# Mutating a nanobody against a YlxR family protein

The target is a small YlxR family protein from Eubacteriales, or possibly one domain of it. The site combines an acidic helix, strand residues and nearby loops. Our binder is a 125-residue nanobody.

Target sequence: MPKKIPVRQCVACRQQKEKPQLARITRTPQGDIVYDPKGKAPGRGAYLCKSVSCLEKAIKSRALARALDCQIPDEVYDTLRQQLMEEGAQDGE

Starting nanobody: QVQLVESGGGLVQAGGSLRLSCAASGRTSRIFALGWFRQAPGKEREFVAAIRRITGSTYYADSVKGRFTISRDNAKNTVYLQMNSLKPEDTAVYYCAASTYYSSNYYSASTYDYWGQGTQVTVSS

Here is the predicted structure of the unmutated complex.
């Protein structure tokens, strides 16, 4: 039997997509923030399309901050932007 | 996902200097901080210094303040540890570490999720 792939909603564009199509950002119980594409870090997660367009929407609307229930430092946004740009340049990752 | 390769270790006389390098490769855009830890025989691994990748903020153990300087070259994905006024008690294996967590505590080894293989520094009297 094929496994069903769970879907989640992007916090920026609010479209539902299969989890592998989404970037997960996790706030751990210690308050640390990590880009967590495999969902392995414990804590509260938020999902975003793997696109700079959705990241910029999330920054403007504060959607990621609301989903994680914390302020998101510019350093975190800068790192996410770099990572999404690199993933777009490297096929298969 | 992230690989770290240390270099620059060796044997040096007390009072001398040595510069360690750590080249990061792979998914380096995930890194928030890089640091150095050291472990002497029979001792626990201890924090030496760390630097935030984007802001350049630095952190030092009290035992190395004023003698060691951490710096970075983001274009090369490399961090350096300049070690001056070396003492025999600085003898240890020095490990480069990277954290993909945005954290308020980079002094703790548990914050770092990627580690190099280490480079030996030996300070003789």
């Amino acid at each position: 039997m094929p496994k069903k792939i769970p879907v989640r909603q992007c916090v920026a564009c609010r479209q539902q997509k299969e989890k592998p199509q989404l970037a997960r950002i996790t706030r751990t119980p210690q308050g640390d923030i990590v880009y967590d594409p495999k969902g392995k870090a414990p804590g509260r997660g938020a999902y975003l399309c793997k696109s700079v367009s959705c990241l910029e929407k999330a920054i403007k609307s504060r959607a990621l901050a609301r989903a994680l229930d914390c302020q998101i430092p510019d350093e975190v946004y800068d790192t996410l932007r770099q990572q999404l740009m690199e993933e777009g340049a490297q096929d298969g990752e | 996902q992230v690989q770290l390769v240390e270099s620059g270790g060796g044997l040096v006389q007390a009072g001398g200097s040595l510069r360690l390098s750590c080249a990061a490769s792979g998914r380096t855009s995930r890194i928030f901080a890089l640091g150095w830890f050291r472990q002497a025989p029979g001792k626990e691994r201890e924090f030496v210094a760390a630097i935030r990748r984007i802001t350049g903020s630095t952190y030092y153990a009290d035992s190395v303040k004023g003698r060691f300087t951490i710096s970075r070259d983001n274009a090369k994905n490399t961090v350096y540890l300049q070690m001056n006024s070396l003492k025999p008690e600085d003898t240890a294996v020095y490990y480069c570490a990277a954290s993909t967590y945005y954290s308020s505590n980079y002094y703790s080894a548990s914050t770092y999720d990627y580690w190099g293989q280490g480079t030996q520094v030996t300070v003789s009297s």

Structures and outcomes here are all computed, and no affinity is measured. Numbering runs sequentially along each chain, without an antibody scheme. Mutations are always in the binder, and the residues they contact are the target's.

At the start, the binder's CDR1 and CDR2 loops face the target's helix, from E75 to E87, while CDR3 reaches the strand at D32, I33 and V34. Each round mutates the running best, initially the starting design.

## Round 1: R52Y + T111S

R52 in CDR2 forms a salt bridge with E75, while T111 in CDR3 has no steady contact. With both mutations installed, the binder is predicted to be far inferior.

No reliable pose emerges. Tyrosine cannot replace arginine's charge, so the lost salt bridge is the likelier cause. The starting design stays.

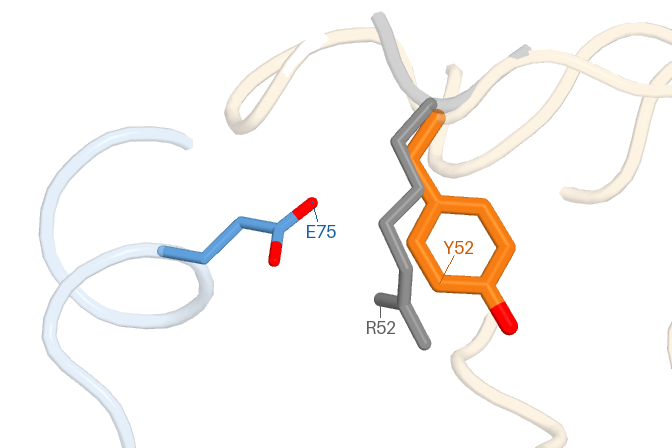
R52Y overlaid on the earlier pose near E75, with the old side chain gray, the new one orange and target residues blue. Only one of the repeated predictions is pictured each time, with dashes for its possible hydrogen bonds; the text follows the consensus of the predictions, so the two can differ.

## Round 2: R52H + Y102F + S103H

Besides R52, this changes two CDR3 residues. Y102 makes a backbone-to-backbone hydrogen bond with I33 and rests against P73, E75 and V76, and S103 hydrogen-bonds to D32. The variant is predicted to bind much less strongly than the running best.

Its placement is uncertain. Histidine is short and mostly neutral, probably a poor partner for E75, but any of the three changes could matter.

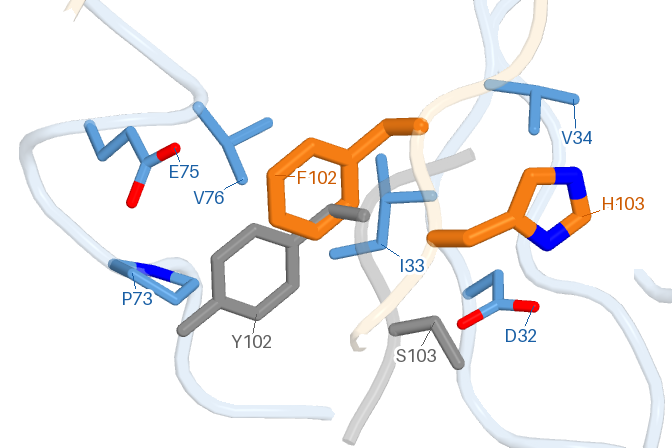
Y102F + S103H with target D32, I33, P73, E75 and V76.

## Round 3: T55N + Y102W

T55 in CDR2 only grazes E75, while Y102 spans strand and helix. These mutations yield a far looser binder in the model.

The complex is unresolved. Tryptophan may be too bulky between I33 and V76, though T55N is not cleared.

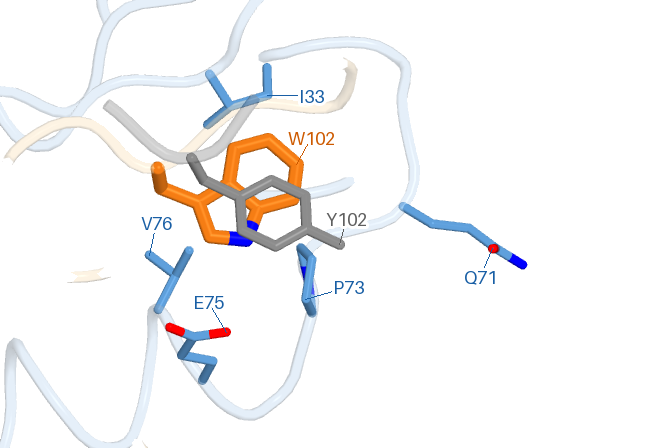
Y102W with target I33, P73, E75 and V76.

## Round 4: F32Y + T100L

F32 in CDR1 lies against E75, V76 and T79, and T100 in CDR3 brushes I33 and V34. The binder's predicted grip is greatly loosened.

There is no dependable pose to inspect. Both side chains grow, so crowding at either is plausible.

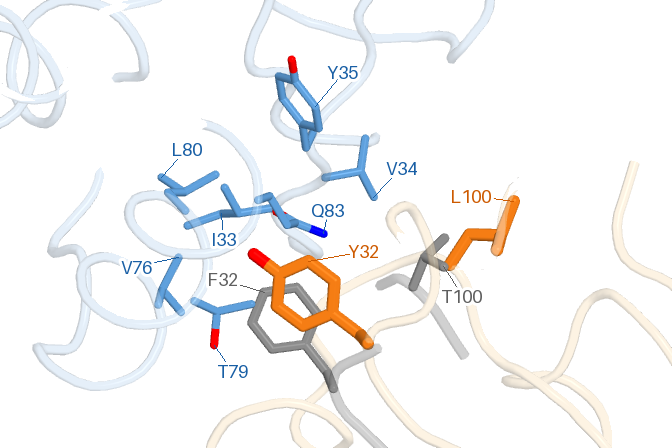
F32Y + T100L with target I33, V34, V76 and T79.

## Round 5: F32Y + I54L

F32Y returns, now with a change to CDR2's I54, which touches E75. Predicted binding surpasses that of the running best, and both mutations are carried forward.

Y32 keeps the contacts with E75, V76 and T79, while L54 sits against D78 and T79. The binder's R27 loses its salt bridge to E87. Leucine's different branching may suit the helix surface, though neither mutation is tested alone. Since tyrosine is tolerated here, T100L becomes the main suspect in round 4.

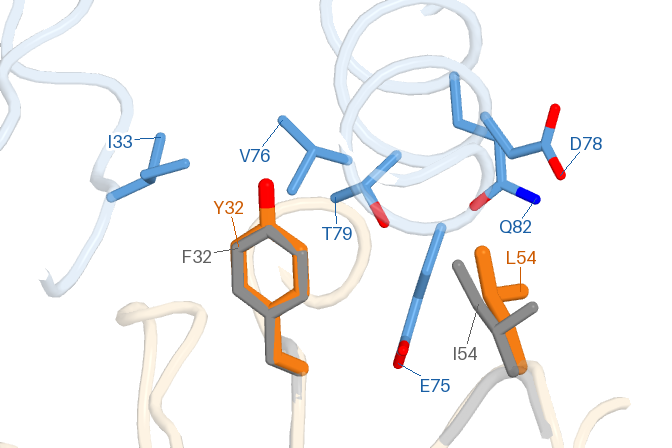
F32Y + I54L with target E75, V76, D78 and T79.

## Round 6: S29K + T100D + Y102F

S29 in CDR1 touches Q82 and Q83 and hydrogen-bonds to E86. T100 and Y102 adjoin the target's strand. The computed verdict for binding is severe impairment.

No convincing pose is found. Aspartate brings negative charge to an acidic site and phenylalanine drops a hydroxyl, but their effects cannot be separated from the lysine's.

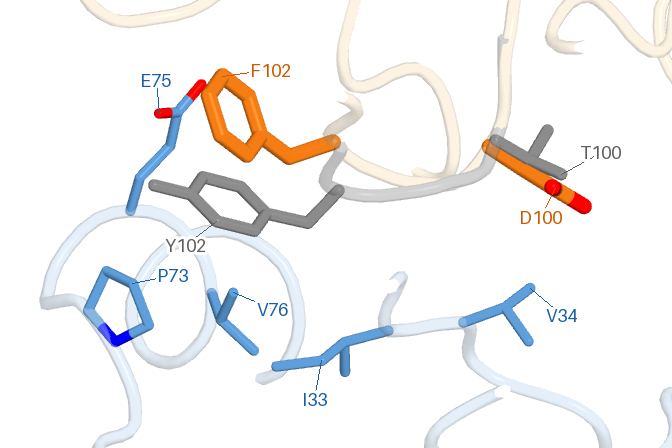
Y102F + T100D overlaid on the earlier pose near I33, V34, P73, E75 and V76.

## Round 7: S29H + D113N

S29 gives up the hydroxyl that bonds to E86, and D113 in CDR3 has no stable contact. With these installed, the binder is predicted to be superior, and it becomes the running best.

H29 lies against Q83, E86 and E87 and hydrogen-bonds to E87, while N113 still makes no lasting contact. The ring may cover the helix better, and removing a negative charge may ease repulsion from the target.

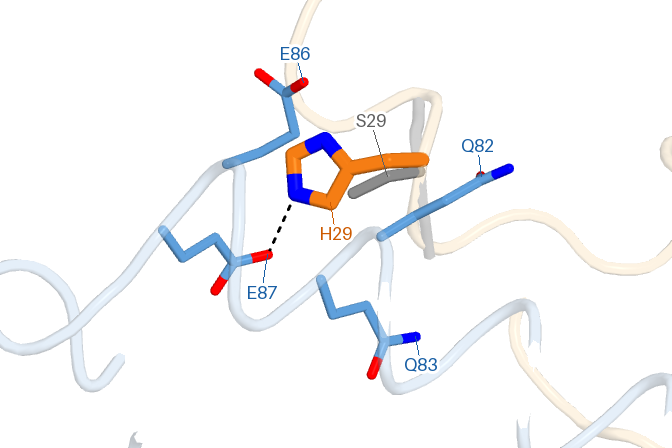
S29H with target Q82, Q83, E86 and E87.

## Round 8: R27Y + Y32V + Y102N

R27 in CDR1 now only skims E87 and D91, whereas Y32 and Y102 both lean on E75 and V76. The variant is expected to bind far less strongly.

The model cannot place it with confidence. Replacing both rings with small side chains probably strips away central packing.

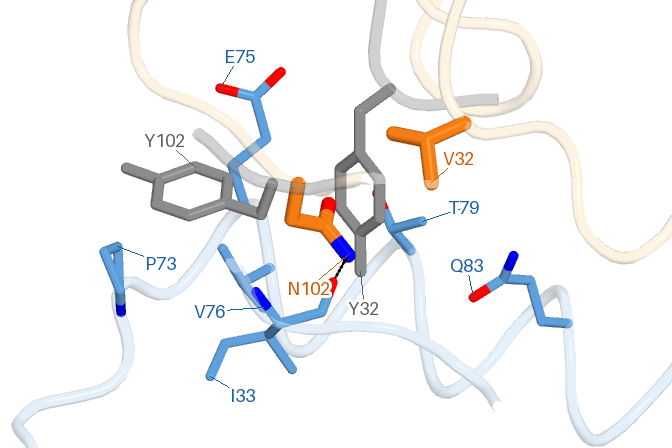
Y102N + Y32V with target I33, P73, E75, V76 and T79.

## Round 9: Y32K + L54P

Y32 covers E75, V76 and T79, and L54 meets D78 and T79. This pair yields a much looser predicted binder.

No clear pose results. Lysine suits the site's charge but lacks a flat packing face, and proline may distort CDR2.

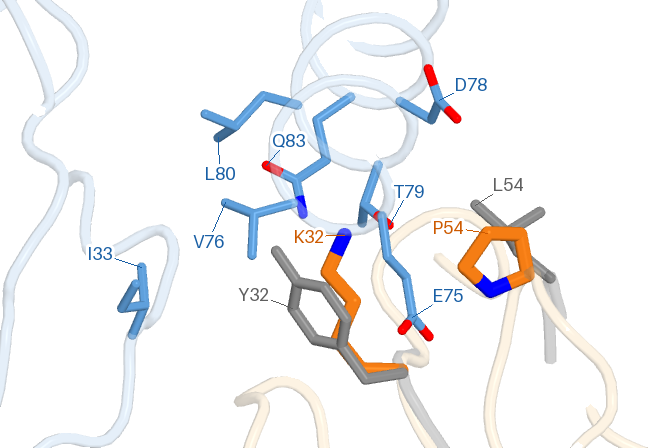
L54P + Y32K overlaid on the earlier pose near E75, V76, D78 and T79.

## Round 10: H29K + L54Y + S103F

H29 bonds to E87, L54 rests on D78 and T79, and S103 bonds to D32. The modelled grip is sharply loosened.

The binding position is left in doubt. Phenylalanine cannot hydrogen-bond to D32, and either new ring could crowd the interface.

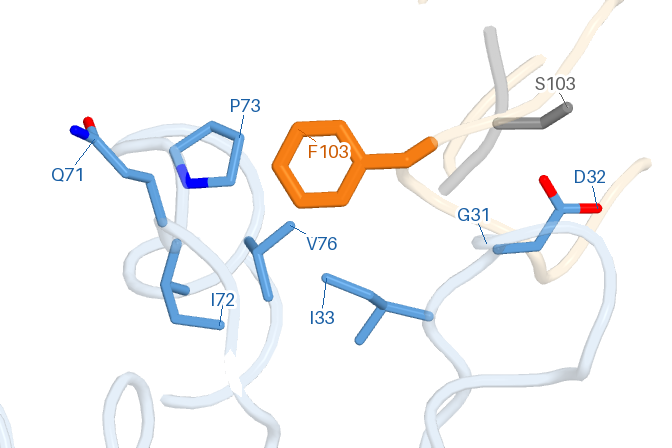
S103F overlaid on the earlier pose near D32, I33, P73 and V76.

## Round 11: S57R + Y102W

S57 in CDR2 has no regular contact, while Y102 touches I33, P73, E75 and V76. Predicted binding trails far behind the running best.

Again the pose is unreliable. Tryptophan has now fared poorly with two different partners, which points toward its bulk.

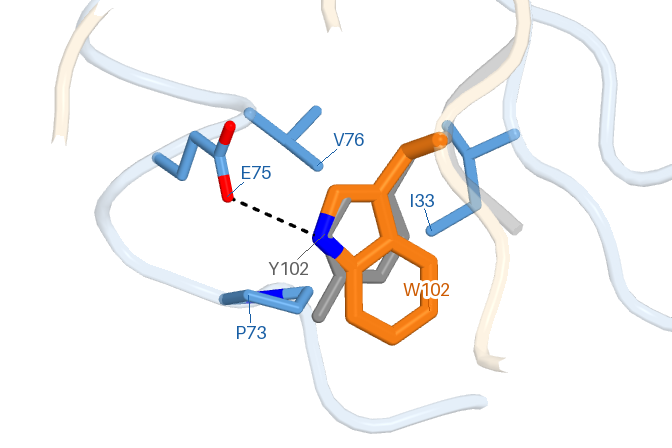
Y102W with target I33, P73, E75 and V76.

## Round 12: R30K + Y102M

R30 in CDR1 lies against Y35 and Q83 and forms a salt bridge with E87. Y102 loses its ring beside P73 and V76. The predicted verdict is major impairment.

No trustworthy complex appears. Lysine keeps the charge and methionine is hydrophobic, so the flat shapes of the original side chains may matter.

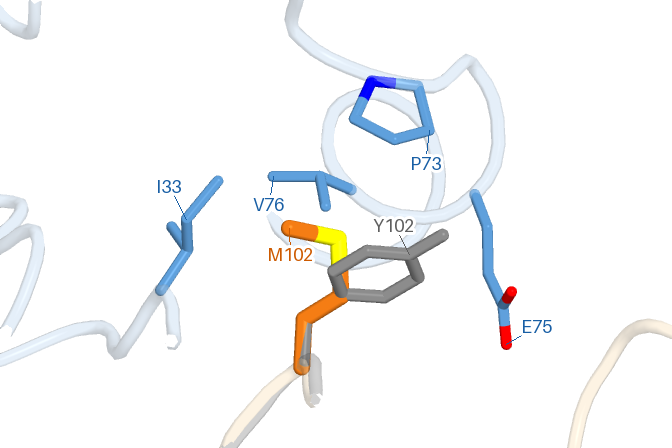
Y102M overlaid on the earlier pose near I33, P73, E75 and V76.

## Round 13: L54I + S103N

L54, against D78 and T79, reverts to isoleucine, and S103, bonded to D32, gains an amide. The binder is predicted to be far inferior.

Its pose is undetermined. Isoleucine supported a pose in the starting design, so suspicion falls on asparagine, perhaps too large for serine's spot.

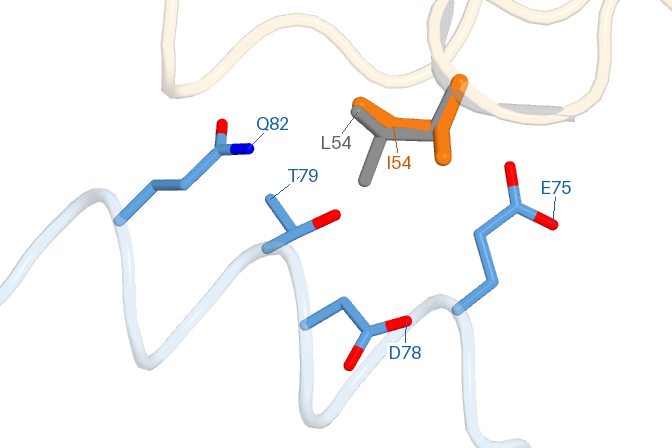
L54I overlaid on the earlier pose near E75, D78, T79 and Q82.

## Round 14: R27Y + S104K + T111I

R27 grazes E87 and D91. In CDR3, S104 brushes D32 and T111 has no steady partner. The variant is predicted to bind more strongly, and all three mutations are kept.

Y27 lies against E87 and G92, I111 reaches D32, and K104 makes no persistent contact. The binder's Y102 adds packing against I33, while H29 loses its hydrogen bond to E87. Extra packing at the site's edges may explain the gain, possibly helped by lysine's charge.

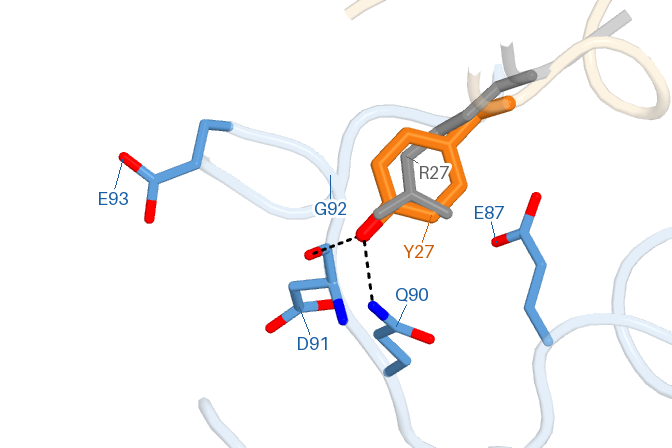
R27Y with target E87, Q90, D91, G92 and E93.

## Round 15: L54M + T55L

L54 rests on D78 and T79, and T55 now sits against E75. These mutations yield a far looser binder in the prediction.

Both new residues keep those contacts, and H29 even regains its hydrogen bond to E87. The contacts do not explain the drop.

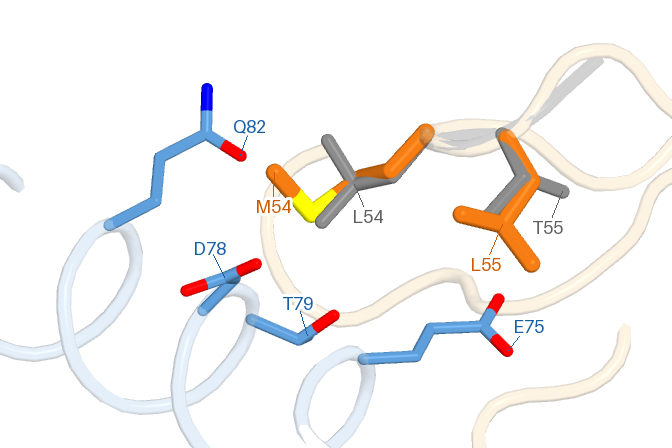
L54M + T55L with target E75, D78, T79 and Q82.

## Round 16: Y102F + I111G

Y102 touches I33, P73, E75 and V76, and I111 touches D32. The computed grip is greatly loosened.

No firm pose remains. Glycine removes a side chain and may make CDR3 floppier. Phenylalanine could keep the backbone bond to I33, so its repeated poor showing suggests a role for tyrosine's hydroxyl.

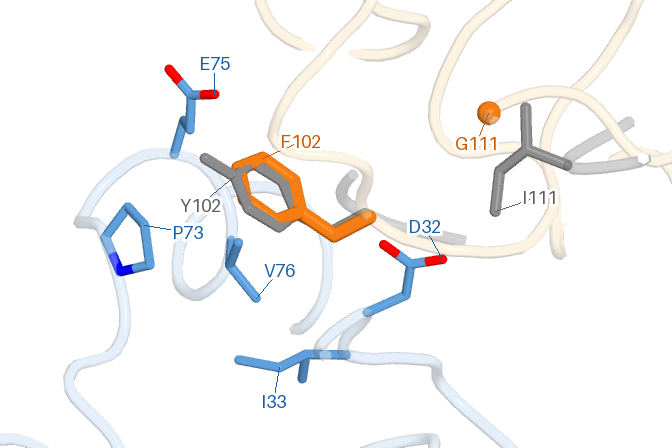
Y102F + I111G with target D32, I33, P73, E75 and V76.

## Round 17: R30A + Y102I

R30 contacts Y35 and Q83 and pairs with E87, while Y102 bridges strand and helix. Predicted binding falls far short of the running best.

The model settles on no pose. Alanine cannot form the salt bridge, and isoleucine probably fills the ring's space poorly.

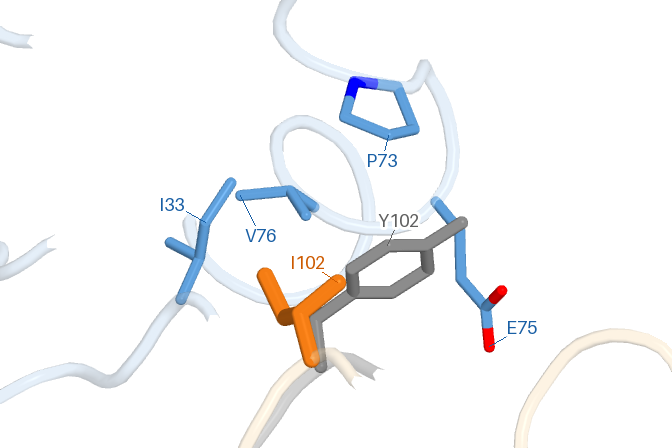
Y102I overlaid on the earlier pose near I33, P73, E75 and V76.

## Round 18: Y27F + T55I + Y102R

Y27 meets E87 and G92, T55 meets E75, and Y102 sits among I33, P73, E75 and V76. The computed verdict is heavy impairment.

The pose is again uncertain. Arginine may suit this largely nonpolar patch badly despite nearby E75, though the other mutations could contribute.

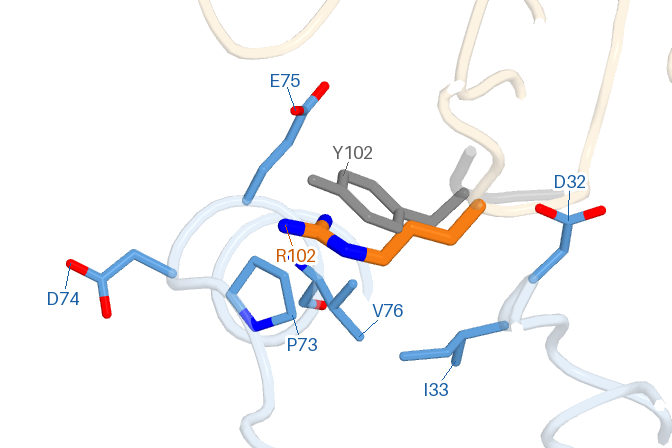
Y102R overlaid on the earlier pose near I33, P73, D74, E75 and V76.

## The overall best design

The best design comes from round 14 and carries R27Y + S29H + F32Y + I54L + S104K + T111I + D113N. It is predicted to bind far better than the start, with a confidently modelled interface.

Final sequence: QVQLVESGGGLVQAGGSLRLSCAASGYTHRIYALGWFRQAPGKEREFVAAIRRLTGSTYYADSVKGRFTISRDNAKNTVYLQMNSLKPEDTAVYYCAASTYYSKNYYSASIYNYWGQGTQVTVSS

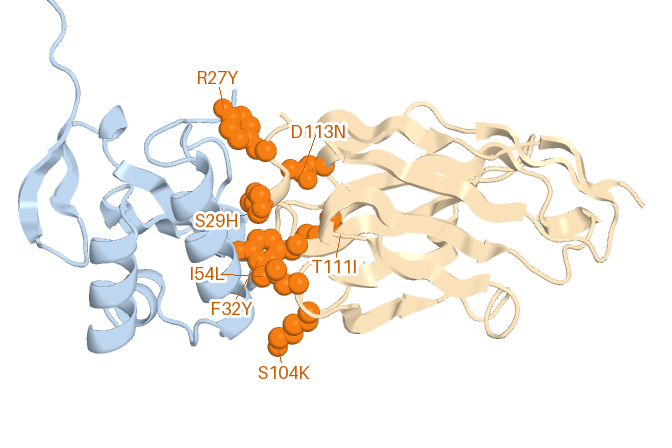
The final complex, with the target pale blue, the binder pale orange and side chains that differ from the start as orange spheres.

## What this target wants

The predictions favor a core of binder aromatics: Y32 over the target's E75, V76 and T79, Y101 against T28, D32 and V34, and Y102 between strand and helix, its backbone bonded to I33. Every variant replacing Y102 fares far worse, although none changes it alone.

Around that core, they favor the binder's R30 and R52 for salt bridges to E87 and E75, R53 for a hydrogen bond to Q82, and a small S103 bonded to D32. The preferred rim has Y27, H29, L54, T55 and I111, with K104 and N113 making no steady contact. Because mutations arrive in groups, individual credit remains uncertain.

The predictions argue against removing the core rings, replacing R30 or R52, enlarging S103, or putting leucine or aspartate at position 100. Adding positive charge is not enough on this acidic site: the favored designs also preserve the shapes that fit it.